Student: Which surface does this minibinder cover on restriction endonuclease subunit S from Eubacteriales?

Target: MVWNEQLKRTIPDGWTTNPLSDIFTFKSGYSFSSDLYEVSGKYKLLTIKNVQNNGINLNADNYINVLPDNVPDYCLLKAQDILMSLTGNVGRVGIMYADNCLLNQRVALAEPVNINQRVFVYFLLKSDIIHKQYEMIANGSSQQNLSPIEAEKVIIAYNPEVATKFSTLCNEYLNTIVSNLAENQELINIRDWLLPILMNGQATISD

Starting binder: MSEEDLRAYRELAELFDKYLKETGGDIEEAMLRVMRVIDREYPDLFYNLGYILYLVLMALEEAAKR

Here is the predicted structure of the unmutated complex.
């Protein structure tokens, strides 16, 4: 065990440390003009309110029907994309379980440098080790915000082969998590479809 | 660390010792079995236990170099 100045603790001899920028990068979303906002449509616009502690909530206030030509491909979200809030409740992390959702500029996508380490990136960002460091960074800022640049500078003990092995061993957990989130959302959609029908039936006494 | 977290980690360490014996010393399989139980019993600790599994794999990789 040797003292490691970057981590401010002792670590086993032979371990190496790396900034998170070697493992994944944060990509900020797109600033969609409010002129494009509609009350319904093809693409749900996800904002910081949709990234919650218990996962991504798909109740969108605004929809986009026509994508601007210059929207980056990563802003069209897909299942297993990892999102993090940059403002508000800083460091809330969620995983996507649906398609046809768009990334707003106040939310970041955590994109693995090596796609075979996506599971490791998700577990890492969900852990208290990272969440507490992000809270400290945000609390030390004048705006109570988390800069992607500062967030990517956080140091961990890292071995890329071990991170890949971890991801392989835990892949079934991530797949189950994403599948369960998608199923729960479908059940919620069914409930929300049925509730007005039931309320109208209860309110209609004349028949 | 709270008293409730300390109790949880002690129970999980006991489960780990049990599974380590049942798997004939397979540390990786024993940890994965603990993670399956923790999702039900202590869901708030699931991702923290995942990070601990990563650190165990780091230690095993370094030991294999010796």

Tutor: A largely hydrophobic patch around the target's helical Phe123, Phe166 and Tyr173, extending to Trp15 in a loop. Binder helices 2 and 3 cover it. All structures and outcomes here are computed, not measured. Each step mutates the template, the best design so far. Mutated residues are the binder's, and those they touch are the target's.

Student: Glu28 pairs with target Lys165, while Ala13 and Met31 lack steady contacts. Would p.Ala13Glu, p.Glu28Asp and p.Met31Phe strengthen the grip?

Tutor: Yes, predicted binding strengthens, making this the template. On helix 2, Asp28 keeps the salt bridge and adds Leu169, while Phe31 meets Phe166, Leu169 and Cys170. Glu13 makes no contact. The ring plausibly fills hydrophobic space, though its effect isn't isolated.

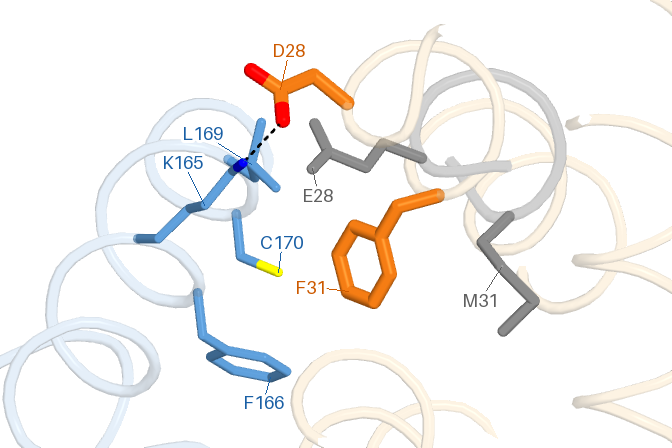
p.Glu28Asp and p.Met31Phe by Lys165 and Phe166, with old side chains gray, new ones orange and target residues blue. These views use one predicted model apiece and draw its polar contacts as dashes; some don't hold up in repeat predictions, and the text doesn't count them.

Student: On helix 3, Tyr47 touches Tyr122, Phe123, Lys126 and Ile177, Tyr51 touches Leu124 and hydrogen-bonds to Ala157, and Leu53 grazes Phe166. p.Tyr47Trp, p.Tyr51Met and p.Leu53Lys: good idea or bad?

Tutor: Bad; predicted binding drops sharply. No reliable pose emerges, perhaps because lysine brings charge against a hydrophobic surface.

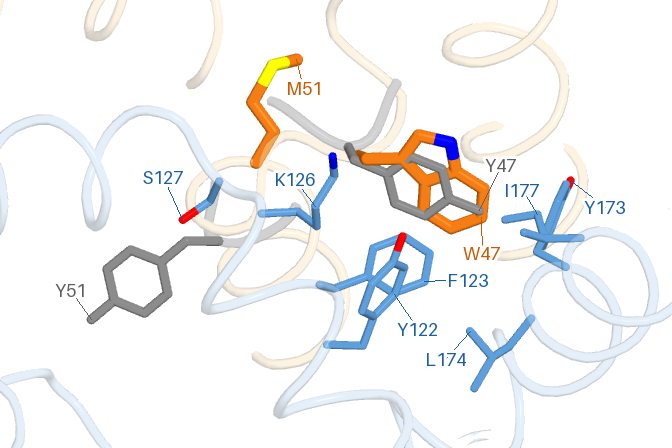
p.Tyr47Trp and p.Tyr51Met, overlaid near target Phe123 and Lys126.

Student: Met35 touches Cys170 and Tyr173, Met58 touches Trp15, Ala157, Asn159 and Val162, and Arg66 is free. Do p.Met35Ala, p.Met58Asn and p.Arg66Glu damage the interface?

Tutor: Yes, binding is expected to suffer badly. Placement becomes uncertain; shortening both methionines probably removes nonpolar packing.

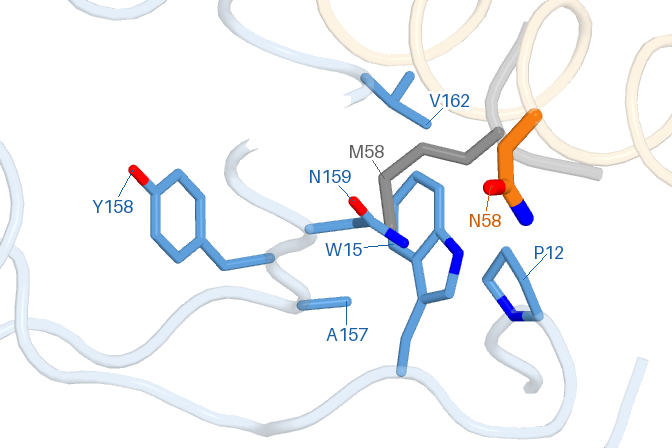
p.Met58Asn by target Trp15 and Val162.

Student: Leu32 touches Leu169, Phe46 touches Phe123 and Tyr173, and Leu55 touches Trp15. With only p.Leu32Ile, p.Phe46Arg and p.Leu55Trp, would binding stay the same?

Tutor: No, predicted binding falls steeply. The binder shifts: Ile32 loses contact, Arg46 keeps only Tyr173, and Trp55 meets Ile11, Pro12 and Ala157. Tryptophan may be too bulky for leucine's spot.

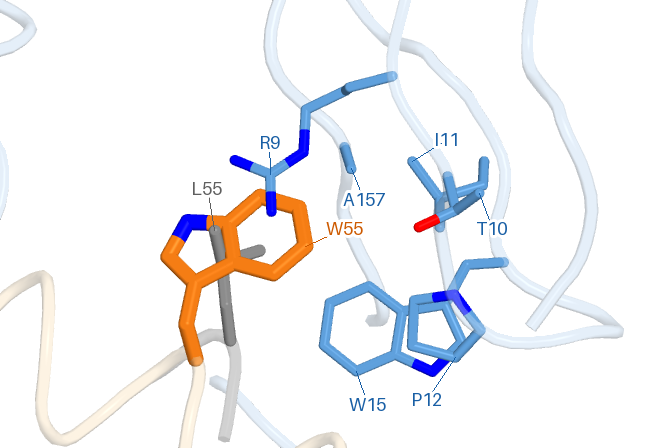
p.Leu55Trp by target Pro12 and Trp15.

Student: Phe31 rests on Phe166, Asn48 shares a backbone hydrogen bond with Asp128, and Leu55 meets Trp15. Would p.Phe31Tyr, p.Asn48His and p.Leu55Trp tighten the grip?

Tutor: No, the modelled grip weakens greatly, with no dependable pose. Trp55 is again suspect, as is burying tyrosine's hydroxyl.

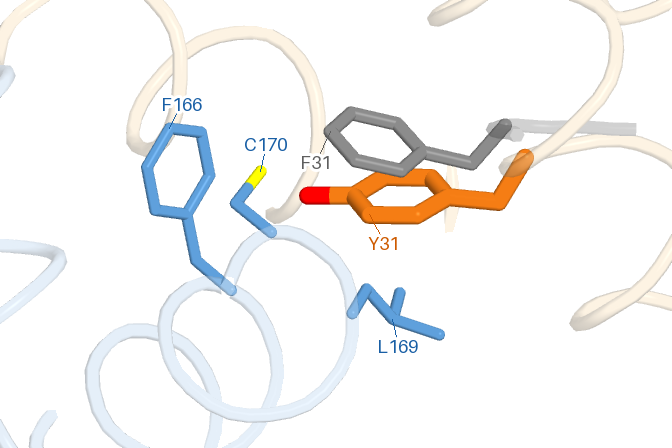
p.Phe31Tyr, overlaid near target Phe166, Leu169 and Cys170.

Student: Asp5 touches Ile129. Tyr54 nestles among Phe120, Val162, Ala163 and Phe166, hydrogen-bonding to Asn159's backbone. Are p.Asp5Asn and p.Tyr54Arg a good idea?

Tutor: No, predicted affinity plunges, and docking is unresolved. Charged arginine probably suits that nonpolar pocket poorly.

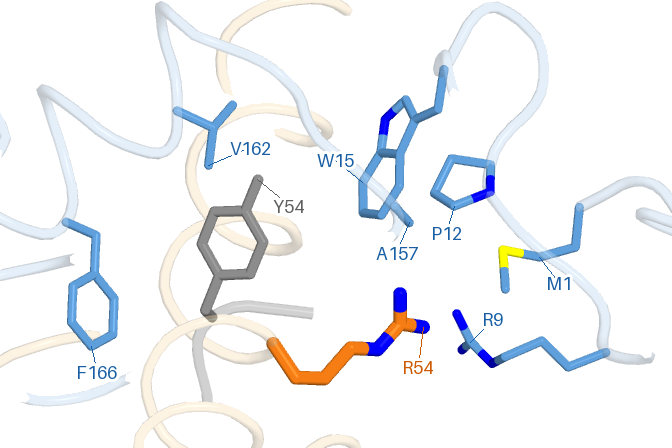
p.Tyr54Arg, overlaid near target Val162 and Phe166.

Student: Leu20, on helix 1, has no steady contact; Phe46 touches Phe123 and Tyr173. Can you tell whether p.Leu20Tyr and p.Phe46Leu harm the interface?

Tutor: They benefit predicted binding, and this becomes the template. Leu46 keeps only Tyr173 and Tyr20 stays off the target, so contacts don't explain the gain.

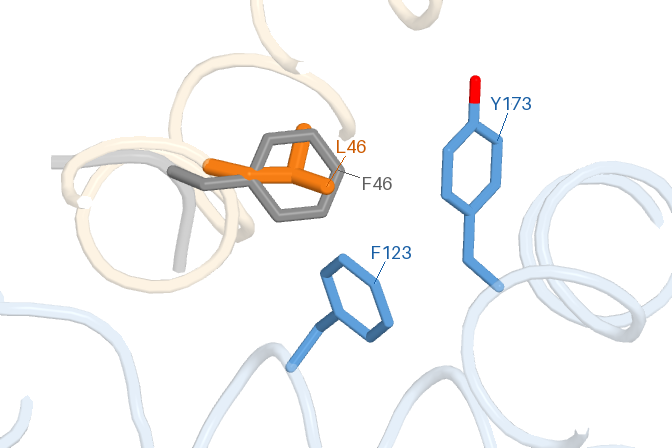
p.Phe46Leu by target Phe123 and Tyr173.

Student: Asn48 holds Asp128, while Gly50 skims Phe123, Ser127 and Phe166. If p.Asn48His and p.Gly50Trp were the only differences, would binding hold?

Tutor: No, it is predicted to decrease greatly, leaving no clear placement. Glycine probably permits a close approach that tryptophan blocks, though His48 may contribute.

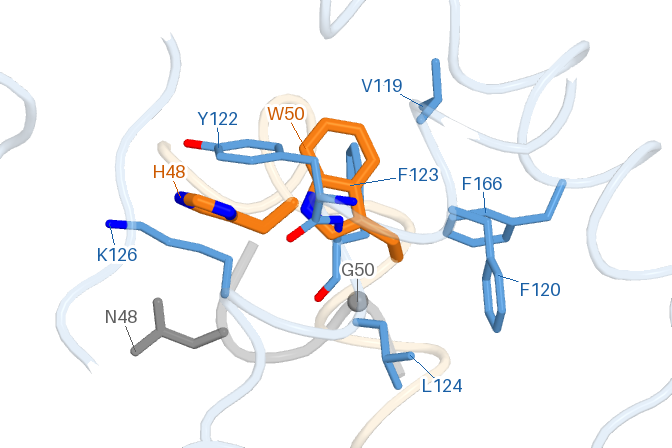
p.Gly50Trp and p.Asn48His, overlaid near target Phe123 and Phe166.

Student: Ile27 brushes Lys165, Tyr54 fills its pocket, and Leu57 touches Val162 and Phe166. Would p.Ile27Pro, p.Tyr54Trp and p.Leu57Met strengthen binding?

Tutor: No, computed binding is far weaker. The binder moves, Pro27 and Trp54 lack steady contacts, and Met57 meets Pro12 and Trp15. The larger ring may not fit, and proline may disturb helix 2.

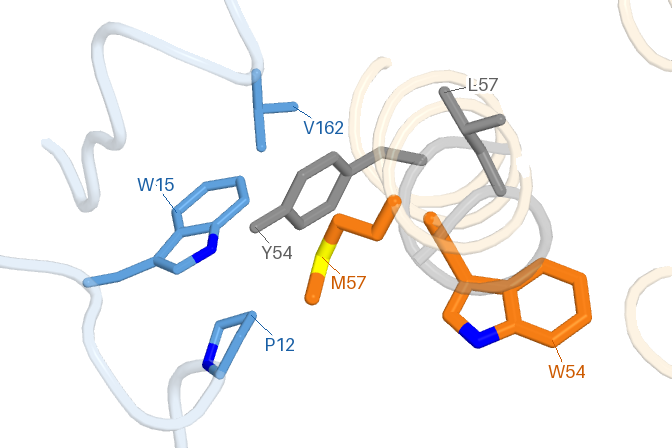
p.Tyr54Trp and p.Leu57Met near target Trp15 and Val162, with the old binder overlaid.

Student: Phe31 lies against Phe166, Tyr47 against Phe123 and Ile177, and Ala59 grazes Pro12 and Trp15. p.Phe31Ile, p.Tyr47Glu and p.Ala59Val: good or bad?

Tutor: Bad; modelled affinity drops heavily, without a trustworthy pose. Losing two aromatic rings likely strips away packing.

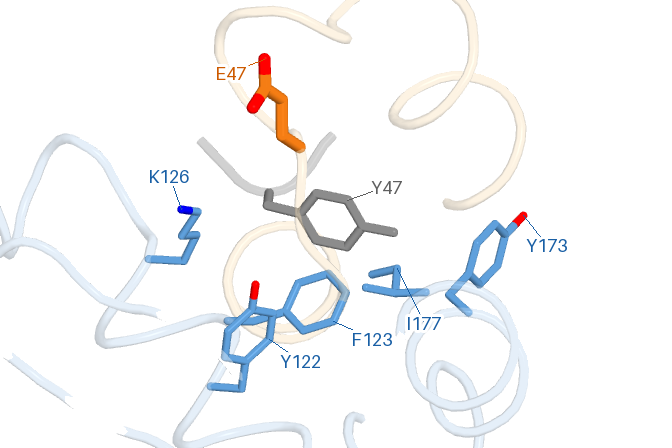
p.Tyr47Glu, overlaid near target Phe123 and Ile177.

Student: Asp28 pairs with Lys165, Phe31 covers Leu169, and Arg36 has a backbone hydrogen bond to Tyr173. Do p.Asp28Ala, p.Phe31Ile and p.Arg36Ile hurt the interface?

Tutor: Yes, predicted binding suffers severely. In a shifted pose, Ile36 touches Tyr173, but Ala28, Ile31 and binder Leu32 lose contact, suggesting helix 2 has lost its anchor.

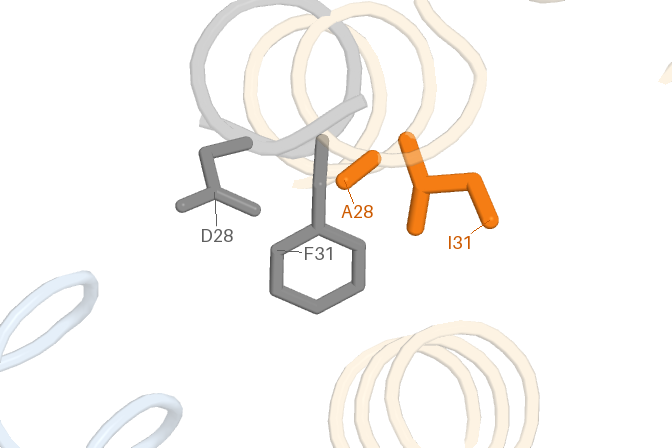
p.Phe31Ile and p.Asp28Ala, with the old binder overlaid and no target residue close enough to draw.

Student: Phe31 and Leu57 share Phe166, and Met58 lies on Trp15. Would p.Phe31Leu, p.Leu57Ala and p.Met58Ala leave binding unchanged?

Tutor: No, expected binding is much lower, and the pose is uncertain. Smaller side chains probably leave gaps along both helices.

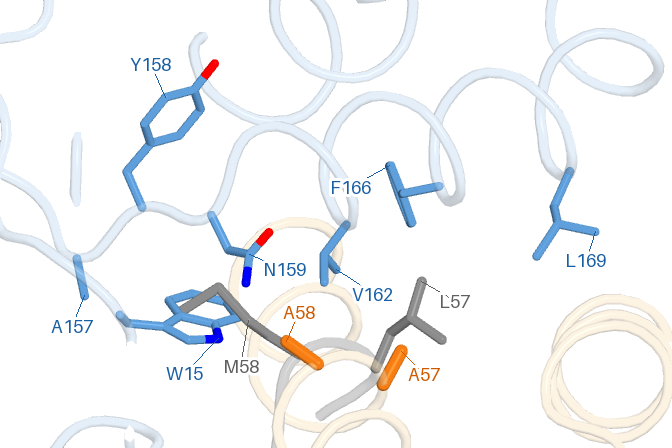
p.Met58Ala and p.Leu57Ala by target Trp15, Val162 and Phe166.

Student: Leu32 touches Leu169; Tyr54 and Leu57 share Val162 and Phe166. Would p.Leu32Met, p.Tyr54Asp and p.Leu57Asp improve the grip?

Tutor: No, the predicted grip weakens drastically, with no settled arrangement. Burying two carboxylates is likely costly, since they must shed water.

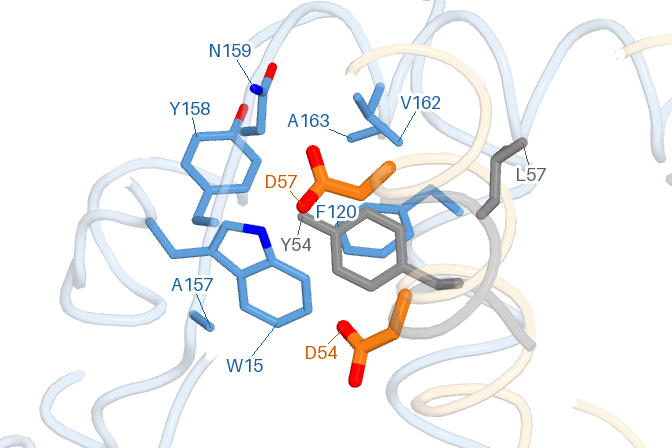
p.Tyr54Asp and p.Leu57Asp, overlaid near target Phe120 and Val162.

Student: Phe31 presses on Phe166, which Gly50 only skims. Are p.Phe31Asp and p.Gly50Leu good or bad for binding?

Tutor: Bad; computed affinity falls a long way, and no convincing pose appears. Charge at 31 and crowding at 50 are both plausible causes.

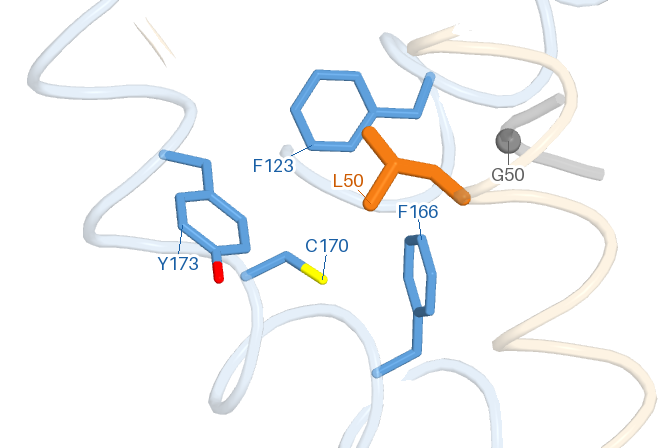
p.Gly50Leu by target Phe123 and Phe166.

Student: Tyr54 hydrogen-bonds to the Ala157 and Asn159 backbones, Leu55 touches Trp15, and Arg66 brushes Asp13. Would p.Tyr54Leu, p.Leu55Glu and p.Arg66Phe do damage?

Tutor: Yes, predicted binding suffers greatly, with placement unclear. Leucine cannot replace those hydrogen bonds, and glutamate probably covers Trp15 poorly.

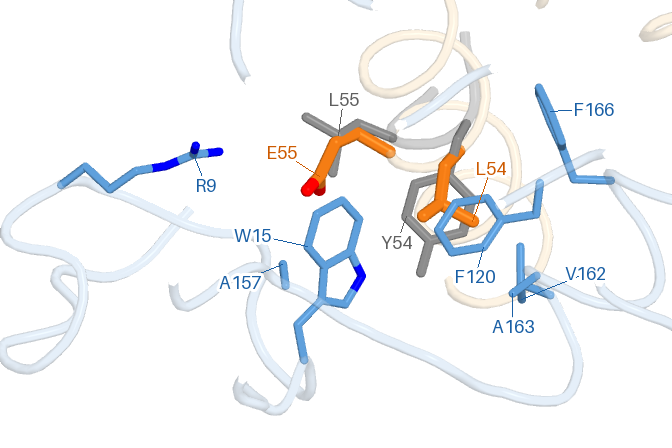
p.Tyr54Leu and p.Leu55Glu, overlaid near target Trp15 and Phe120.

Student: Tyr47 meets Phe123, and Tyr54 meets Phe120 and Phe166. With just p.Tyr47Gln and p.Tyr54Val, would binding remain the same?

Tutor: No, modelled binding decreases sharply, without a reliable pose. Neither replacement seems able to fill a tyrosine's space.

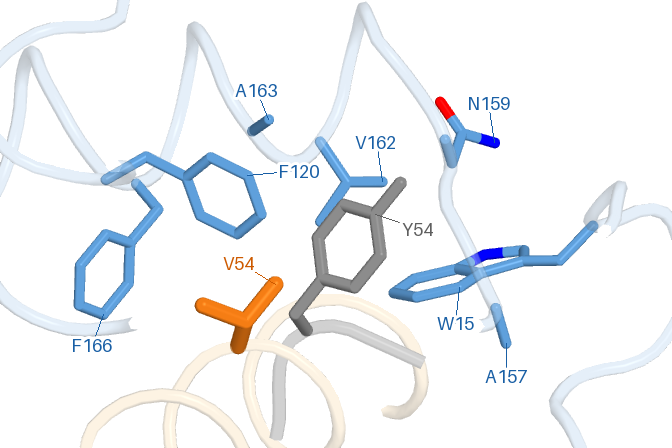
p.Tyr54Val by target Phe120 and Phe166.

Student: Leu46 touches Tyr173, while Ala63 and loop residue Leu45 lack steady contacts. Would p.Leu45Asp, p.Leu46Phe and p.Ala63Glu strengthen the grip?

Tutor: Yes, predicted binding strengthens, and all three are kept. Phe46 regains Phe123, and binder Tyr51 adds Phe120 and Ser127 while losing Ile156. Glu63 stays free, and Asp45 sits near like-charged Asp128. Better packing may help, but an earlier gain came with removing Phe46, so the cause is uncertain.

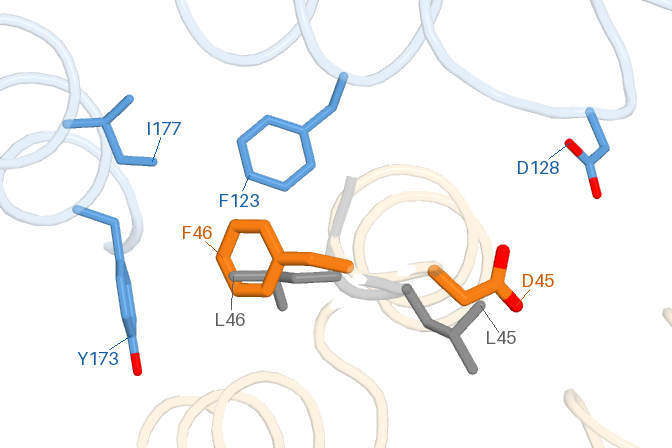
p.Leu46Phe and p.Leu45Asp by target Phe123, Asp128 and Tyr173.

Student: Which design is best overall?

Tutor: That one, predicted to bind far better than the start: MSEEDLRAYRELEELFDKYYKETGGDIDEAFLRVMRVIDREYPDDFYNLGYILYLVLMALEEEAKR

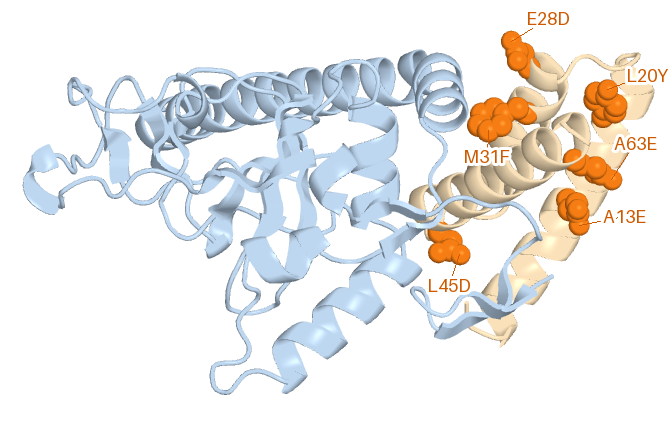
The final complex, with target pale blue, binder pale orange and side chains changed from the start as orange spheres.

Student: So what does this target want from a binder?

Tutor: The predictions favor closely fitted hydrophobic side chains, though mutations come in groups, so individual roles are inferred. On helix 2, they favor Phe31 against Phe166, Met35 against Tyr173, and an acid at 28 for Lys165. On helix 3, they favor Tyr47 and Tyr51, phenylalanine or leucine at 46, and tiny Gly50. Tyr54 offers both a ring for its pocket and a hydroxyl for the target backbone, while Leu55, Leu57 and Met58 cover Trp15 and Val162. They disfavor charge within this hydrophobic face, extra bulk at 50, 54 or 55, and trimming the large side chains that anchor it.